Engineer: The target is SoxZ, the thiosulfate oxidation carrier complex protein from Campylobacterales, or possibly one domain of it: MKVKAKLKKGVVEVKVLAKSPMAGKEEAKLKKINVEFITHMTAKLNGTVVWEASTGPFLSKDPYFQFSFTGAKEGDTIDIDWVNNLGKTAKASKKIK

The starting binder is a 118-residue nanobody: QVQLQESGGGLVQAGGSLRLSCAGSGRTFSLYEVAWFRQAPGKEREFVSSISSDGSLLVYRDSVKGRFTIARDNAANAVYLQMNSLKPEDTAVYYCAAYDGSTEEEYWGQGTQVTVSS

In silico complex, binder last:
């Protein structure tokens, strides 16, 4: 998982590239791979959720997410995590510049 | 159990607009992730846009960002794709797909033709 977080005029812009097949039943059968896709993603600032999303199988492989939030200072850390339909998780932390 | 019906396709000049509708049967349509795909002749089907079940995550293919808007109307049991500033390369059959996270079932519509003339 690759994360960029930049603070500009009081707003943090976050960009996340998640490494995931994002394969539902139809795509898994076609490509002869397992059904596997992220089901939930969360972004936290100092333990507080500032963004979250439920996700499903229709996104493309290695999905790209972009979102914004307020209330952070330069040097704060944003923590990103996700879980998938197989119970796998991934985590990343990024210092806001 | 769920049947999806696309509508709103047609012939339009470049720069014009169309609004596609995906109507779902069944009481739980508001709980589904819904996506639009498209397929041009001789090409693989490609993702266009999606909206999460709670409407909190909207995703767009890069080539349609700023031109297409996905929205859901749960009272009408429908999802819409507003297509503005249409280009000839948007010409395709557009398919609606739905995913029910509780049953893990995927549903696909029959498709609606969009033709953009130059």
């Amino acid at each position: 998982m690759k994360v960029k977080a930049k603070l500009k005029k009081g707003v943090v812009e976050v960009k996340v590239l998640a490494k995931s097949p994002m394969a539902g039943k139809e795509e898994a059968k076609l490509k002869k791979i397992n059904v596997e896709f992220i089901t939930h993603m969360t972004a936290k600032l100092n333990g507080t959720v500032v963004w979250e999303a439920s996700t499903g199988p229709f996104l493309s492989k290695d999905p790209y997410f972009q979102f914004s939030f307020t209330g952070a200072k330069e040097g704060d850390t944003i923590d990103i995590d996700w879980v998938n339909n197989l119970g796998k998780t991934a985590k990343a932390s990024k210092k806001i510049k | 159990q769920v049947q999806l019906q696309e509508s709103g396709g047609g012939l339009v000049q470049a720069g014009g607009s169309l609004r596609l509708s995906c109507a779902g049967s069944g009481r739980t349509f508001s709980l589904y992730e819904v996506a639009w795909f498209r397929q041009a002749p001789g090409k693989e089907r490609e993702f266009v846009s999606s909206i999460s079940s709670d409407g909190s995550l909207l995703v767009y293919r890069d080539s349609v960002k700023g031109r297409f808007t996905i929205a859901r109307d749960n009272a009408a049991n429908a999802v819409y794709l507003q297509m503005n500033s249409l280009k000839p390369e948007d010409t395709a059959v557009y398919y609606c797909a739905a995913y029910d996270g509780s049953t893990e079932e995927e549903y696909w519509g029959q498709g609606t033709q969009v033709t953009v003339s130059s």

Where is the site?

Analyst: It centres on a target loop running from Thr55 to Ser60, flanked by strand residues such as Ala53 and Phe65 and by a helix carrying Lys25, Glu26 and Glu27. The loop's Phe58 is surrounded by the binder's Glu33, Ala35, Phe37, Phe47, Ala97, Tyr99 and Glu106. Numbering is sequential along each chain, without an antibody scheme. All the structures and outcomes here are computed predictions about the interface, not measurements.

Engineer: The first trial changes the binder by A35E+S56Y+E106N. What happens?

Analyst: Predicted affinity is lower, and the variant has no reliable pose. Ala35 in CDR1 originally packs against the target's Phe58, Ser56 in CDR2 grazes its Glu52 and Ala53, and Glu106 in CDR3 hydrogen-bonds to the backbone of its Lys25 and Glu26. Crowding the ring with a charged group could hurt, as could losing the acid at 106, but the three changes can't be separated.

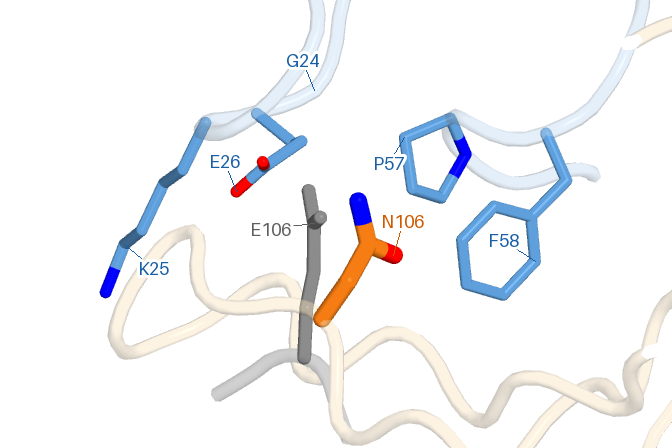
E106N laid onto the earlier pose near the target's Gly24, Lys25, Glu26 and Phe58, with the old side chain gray, the new one orange and target residues blue. These views use one predicted model apiece and draw its polar contacts as dashes; some don't hold up in repeat predictions, and the text doesn't count them.

Engineer: What about E106Y alone?

Analyst: Predicted binding is reduced, with no dependable placement of the binder. Besides its hydrogen bonds, Glu106 lies against the target's Gly24, Lys25 and Phe58. Backbone NH groups at the start of a helix suit a carboxylate, and a bulky, neutral tyrosine probably can't fill that role.

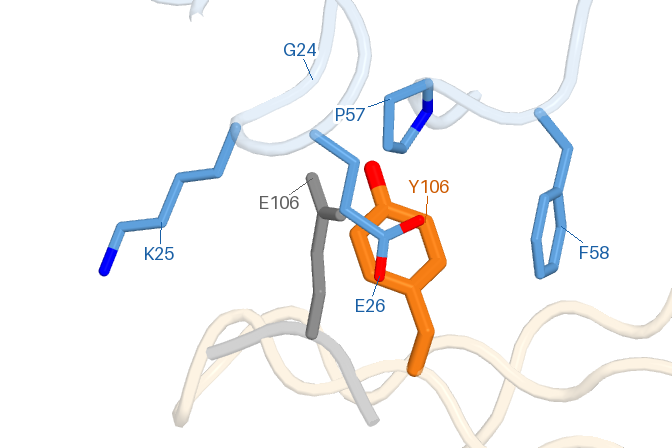
E106Y beside the target's Gly24, Lys25, Glu26 and Phe58.

Engineer: And A35I?

Analyst: Predicted affinity decreases, and the pose becomes uncertain. Alanine's methyl group already reaches the target's Phe58. Isoleucine is hydrophobic too, so the likely problem is size: its branched side chain may take space the ring needs.

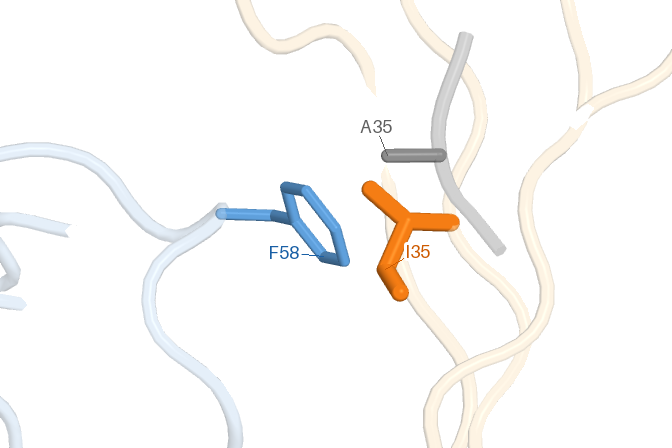
A35I next to the target's Phe58.

Engineer: How does A35I+E106R fare?

Analyst: Predicted affinity is lower than for the starting design, still the running best. No trustworthy pose emerges. Arginine puts a positive charge where glutamate accepts hydrogen bonds, near the target's Lys25, which looks unfavorable. But A35I causes a loss alone, so arginine's share is unknown.

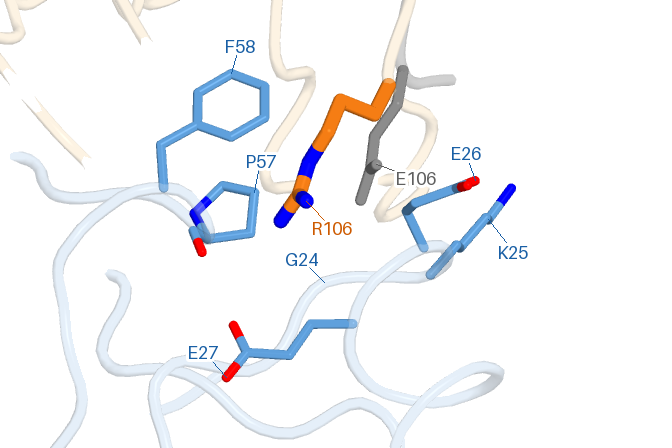
E106R laid onto the earlier pose, with the target's Lys25, Glu26, Glu27 and Phe58.

Engineer: What does E105L do?

Analyst: It reduces predicted binding and leaves the binding mode unresolved. Glu105 in CDR3 only brushes the target's Lys25, so direct contact explains little. Leucine may remove a useful attraction between opposite charges.

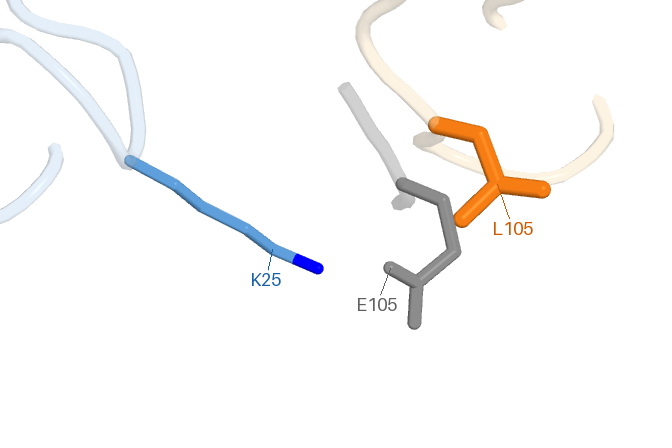
E105L near the target's Lys25.

Engineer: Next is L57F+A98V+Y99V. How does it compare?

Analyst: Predicted affinity decreases, with no credible pose. Leu57 in CDR2 starts out against the target's Ala53 and Phe65. In CDR3, Ala98 skims the target's Phe58, while Tyr99 covers its Phe37, Pro57 and Phe58. Trading that broad ring for valine is a plausible cause, though nothing here isolates it.

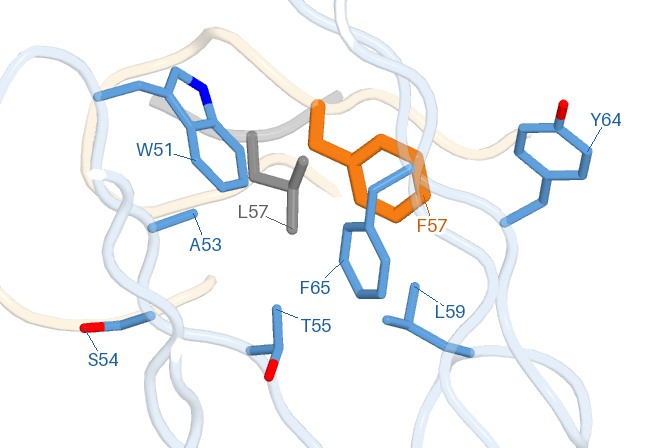
L57F among the target's Ala53, Thr55, Leu59 and Phe65.

Engineer: And A98M+E106D?

Analyst: Predicted binding is reduced, and the complex can't be modelled with confidence. Methionine adds bulk at a position only just reaching the target's Phe58. Aspartate keeps the charge facing the target's helix on a shorter side chain. This trial can't say which matters.

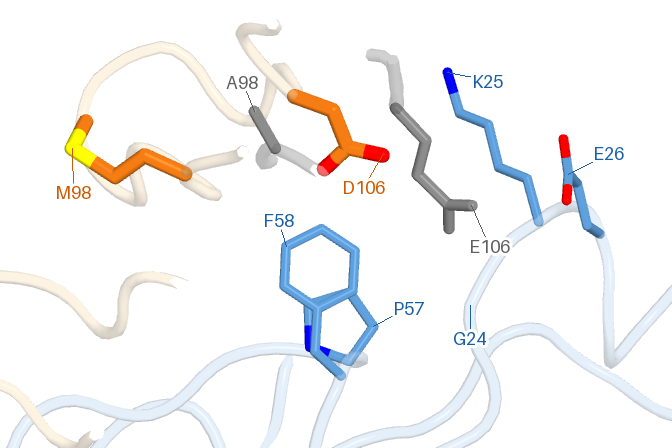
E106D and A98M with the target's Gly24, Lys25, Glu26 and Phe58.

Engineer: What comes of V34L+L57W?

Analyst: Predicted affinity is higher, and this becomes the running best. Position 34 in CDR1 has no consistent target contact with either residue. At 57, leucine's packing on the target's Ala53 and Phe65 gives way to tryptophan lying against its Thr55 and Leu59 and hydrogen-bonding to its Ser54 backbone. The indole offers both a broad face and an NH donor, which may explain the gain, though Leu34 could help indirectly.

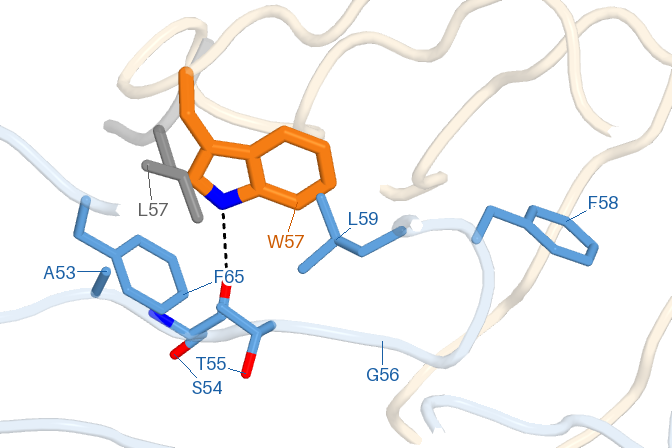
L57W with the target's Ala53, Ser54, Thr55, Leu59 and Phe65.

Engineer: On that design, what does E105D do?

Analyst: Predicted binding is essentially unchanged, so the change isn't kept. Aspartate forms a salt bridge with the target's Lys25, which glutamate hardly reaches. Exposed charge pairs compete with water, and that may be why the new contact brings no clear gain.

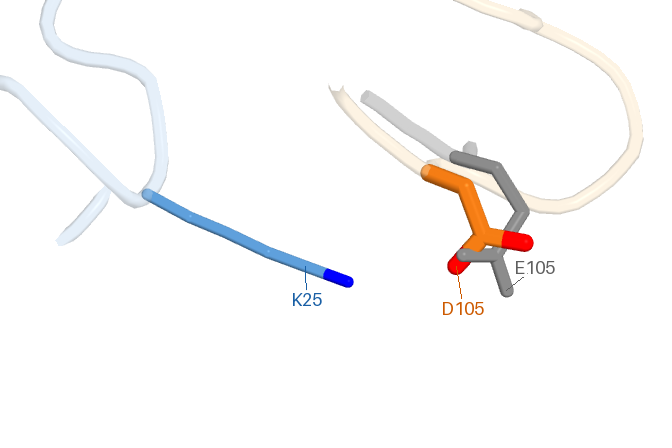
E105D beside the target's Lys25.

Engineer: How about E33P+G101R+E106I?

Analyst: Predicted affinity is far lower, and no pose can be trusted. In the running best, Glu33 in CDR1 packs on the target's Gly56 and Phe58 and hydrogen-bonds to their backbone, while Gly101 in CDR3 makes no lasting contact. Proline could distort the binder's backbone, and isoleucine at 106 can't accept the helix's hydrogen bonds.

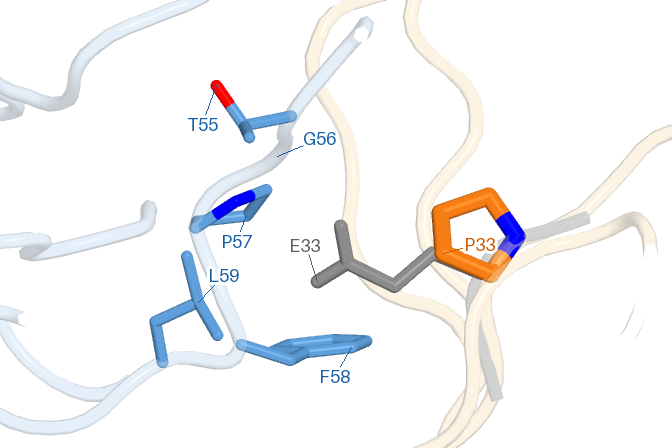
E33P laid onto the earlier pose, along the target's loop from Thr55 to Leu59.

Engineer: And E33P+E106I, leaving Gly101 in place?

Analyst: Predicted binding is again sharply reduced, without a settled pose. The drop therefore doesn't require arginine at 101. The other two changes are enough together, though their separate costs remain unknown.

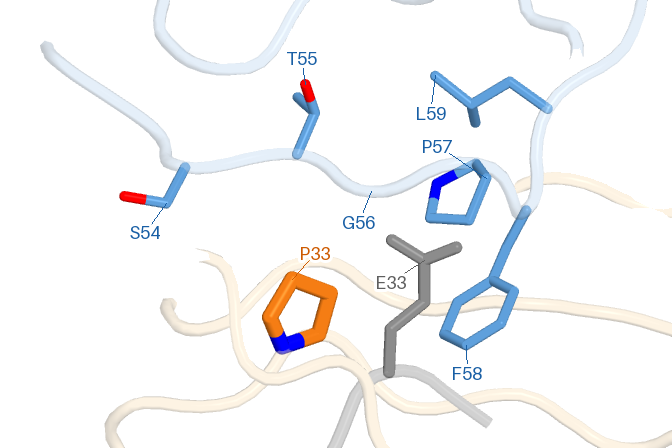
E33P alongside the target's loop from Ser54 to Leu59.

Engineer: What happens with E33W?

Analyst: Predicted affinity increases, making this the running best. Glutamate's hydrogen bonds to the target's Gly56 and Phe58 disappear, and tryptophan packs on its Leu59 instead. The binder's Trp57 gives up its own contact with that leucine, and framework Arg45 gains one with the target's Leu30. I infer that a large nonpolar face suits this loop better than a charge that must shed water to bind.

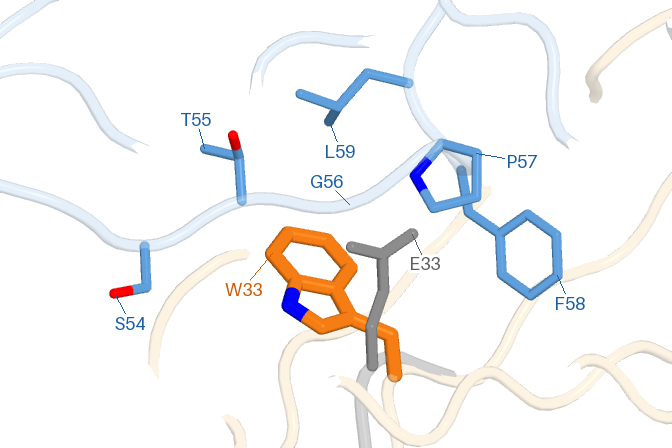
E33W with the target's Gly56, Pro57, Phe58 and Leu59.

Engineer: Then W33E+W57L+E104M?

Analyst: Predicted affinity is lower, so the running best stands. Glu33 recovers its hydrogen bonds to the target's loop, but Leu57 only grazes the target's Ala53, Thr55 and Phe65, where Trp57 packs against them. Met104 in CDR3 makes a backbone hydrogen bond to the target's Lys25, which Glu104 scarcely contacts. More hydrogen bonds apparently don't make up for losing two large rings, although methionine's own effect isn't isolated.

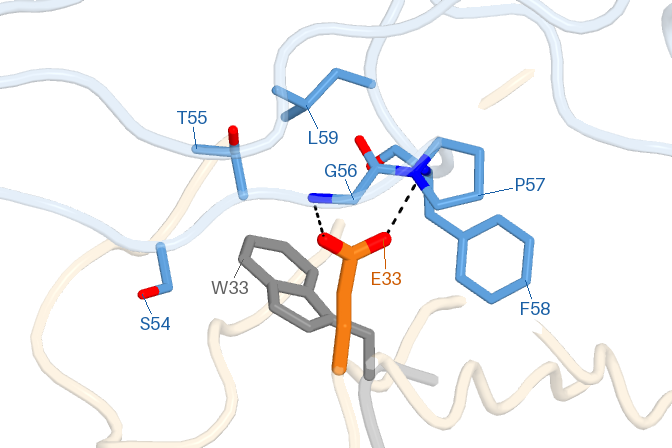
W33E with the target's Gly56, Pro57, Phe58 and Leu59.

Engineer: What about Y99I?

Analyst: Predicted affinity decreases steeply, and the binder has no well-defined position. Tyr99 spans the target's Phe37, Gly56, Pro57 and Phe58. Flat aromatic rings pack well against proline and phenylalanine, and isoleucine probably lacks the shape and reach. Hydrophobicity alone seems insufficient here.

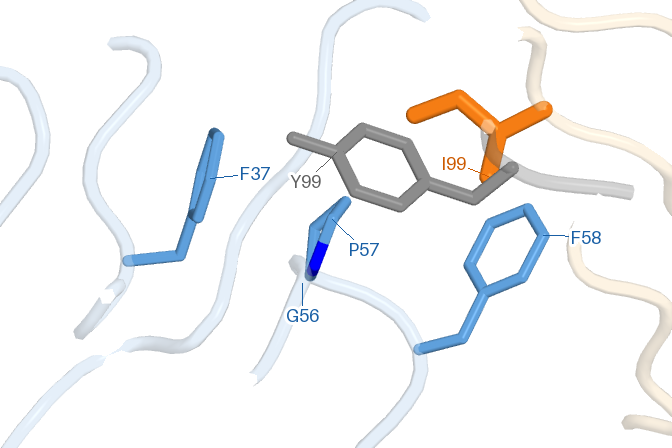
Y99I facing the target's Phe37, Gly56, Pro57 and Phe58.

Engineer: How does A97G+E104Y+E106D do?

Analyst: Predicted binding is improved, and all three changes join the running best. Tyr104 packs on the target's Phe37, Thr39 and Asn85, where glutamate merely brushes Lys25. Asp106 preserves glutamate's contacts, including the hydrogen bonds to the helix, while Gly97 loosens contact with the target's Phe58. Elsewhere, the binder's Trp33 reaches that ring, and its Arg45 and Glu105 form salt bridges with the target's Glu27 and Lys25, respectively.

Tyrosine's new packing is a plausible contributor, but the gain belongs to the set. Since aspartate is tolerated here, the loss with A98M+E106D may have come from methionine, though the backgrounds differ.

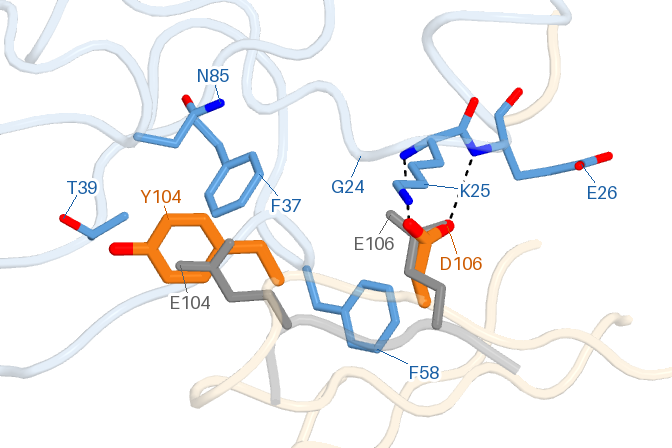
E106D and E104Y with the target's Lys25, Glu26, Phe37, Thr39 and Asn85.

Engineer: And V59S+Y99W+E105D?

Analyst: Predicted affinity is higher, so this becomes the running best. Trp99 covers the same target residues as tyrosine with a larger ring, and Asp105 keeps the salt bridge to the target's Lys25. In CDR2, Ser59 has only light contact with the target's Leu59, against which valine packs. The binder's Phe47 gains the target's Ser60, but Tyr104 loses the target's Thr39 and Asn85, and Asp106 loses its Gly24. Fuller coverage by tryptophan could be responsible, but these mixed contact shifts don't settle it.

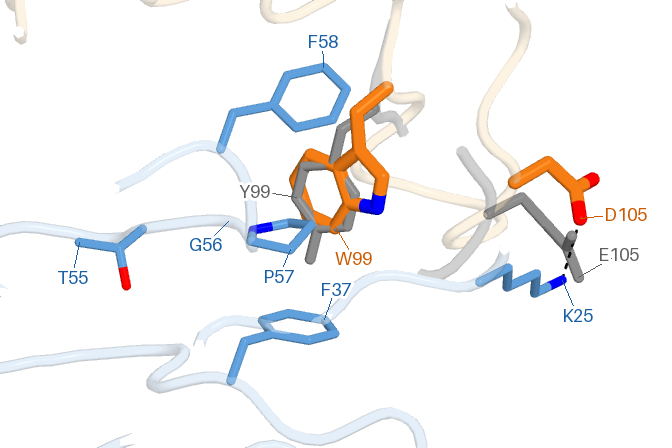
Y99W and E105D with the target's Lys25, Phe37, Pro57 and Phe58.

Engineer: Which design is best overall?

Analyst: That last one, carrying E33W+V34L+L57W+V59S+A97G+Y99W+E104Y+E105D+E106D. Its predicted affinity is far higher than the starting design's, and its interface is modelled with confidence. The sequence is: QVQLQESGGGLVQAGGSLRLSCAGSGRTFSLYWLAWFRQAPGKEREFVSSISSDGSWLSYRDSVKGRFTIARDNAANAVYLQMNSLKPEDTAVYYCGAWDGSTYDDYWGQGTQVTVSS

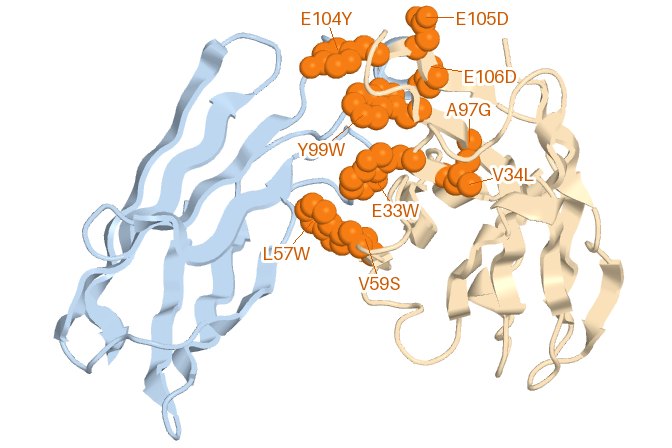
The whole final complex, with the target pale blue, the binder pale orange and the side chains that differ from the start as orange spheres.

Engineer: So what does this target want from a binder?

Analyst: The predictions favor a snug, largely aromatic pocket for the target's Phe58, formed by the binder's Ala35, Phe37, Phe47, Ser50, Trp99 and Trp108. Position 35 does best small, and position 99 with a large aromatic ring. Further rings extend the interface: Trp33 ends up on the target's Thr55, Trp57 on its Ala53, Thr55, Leu59 and Phe65, and Tyr104 on its Phe37.

At the target's helix, they favor glutamate or aspartate at binder position 106 to meet the backbone of Lys25 and Glu26, and either acid at 105 near the Lys25 side chain. The binder's Arg45 pairs with the target's Glu27.

The changes to avoid are added bulk at 35, an aliphatic side chain at 99 and loss of the acid at 105 or 106. Proline at 33 is also suspect, though it appears only alongside other changes.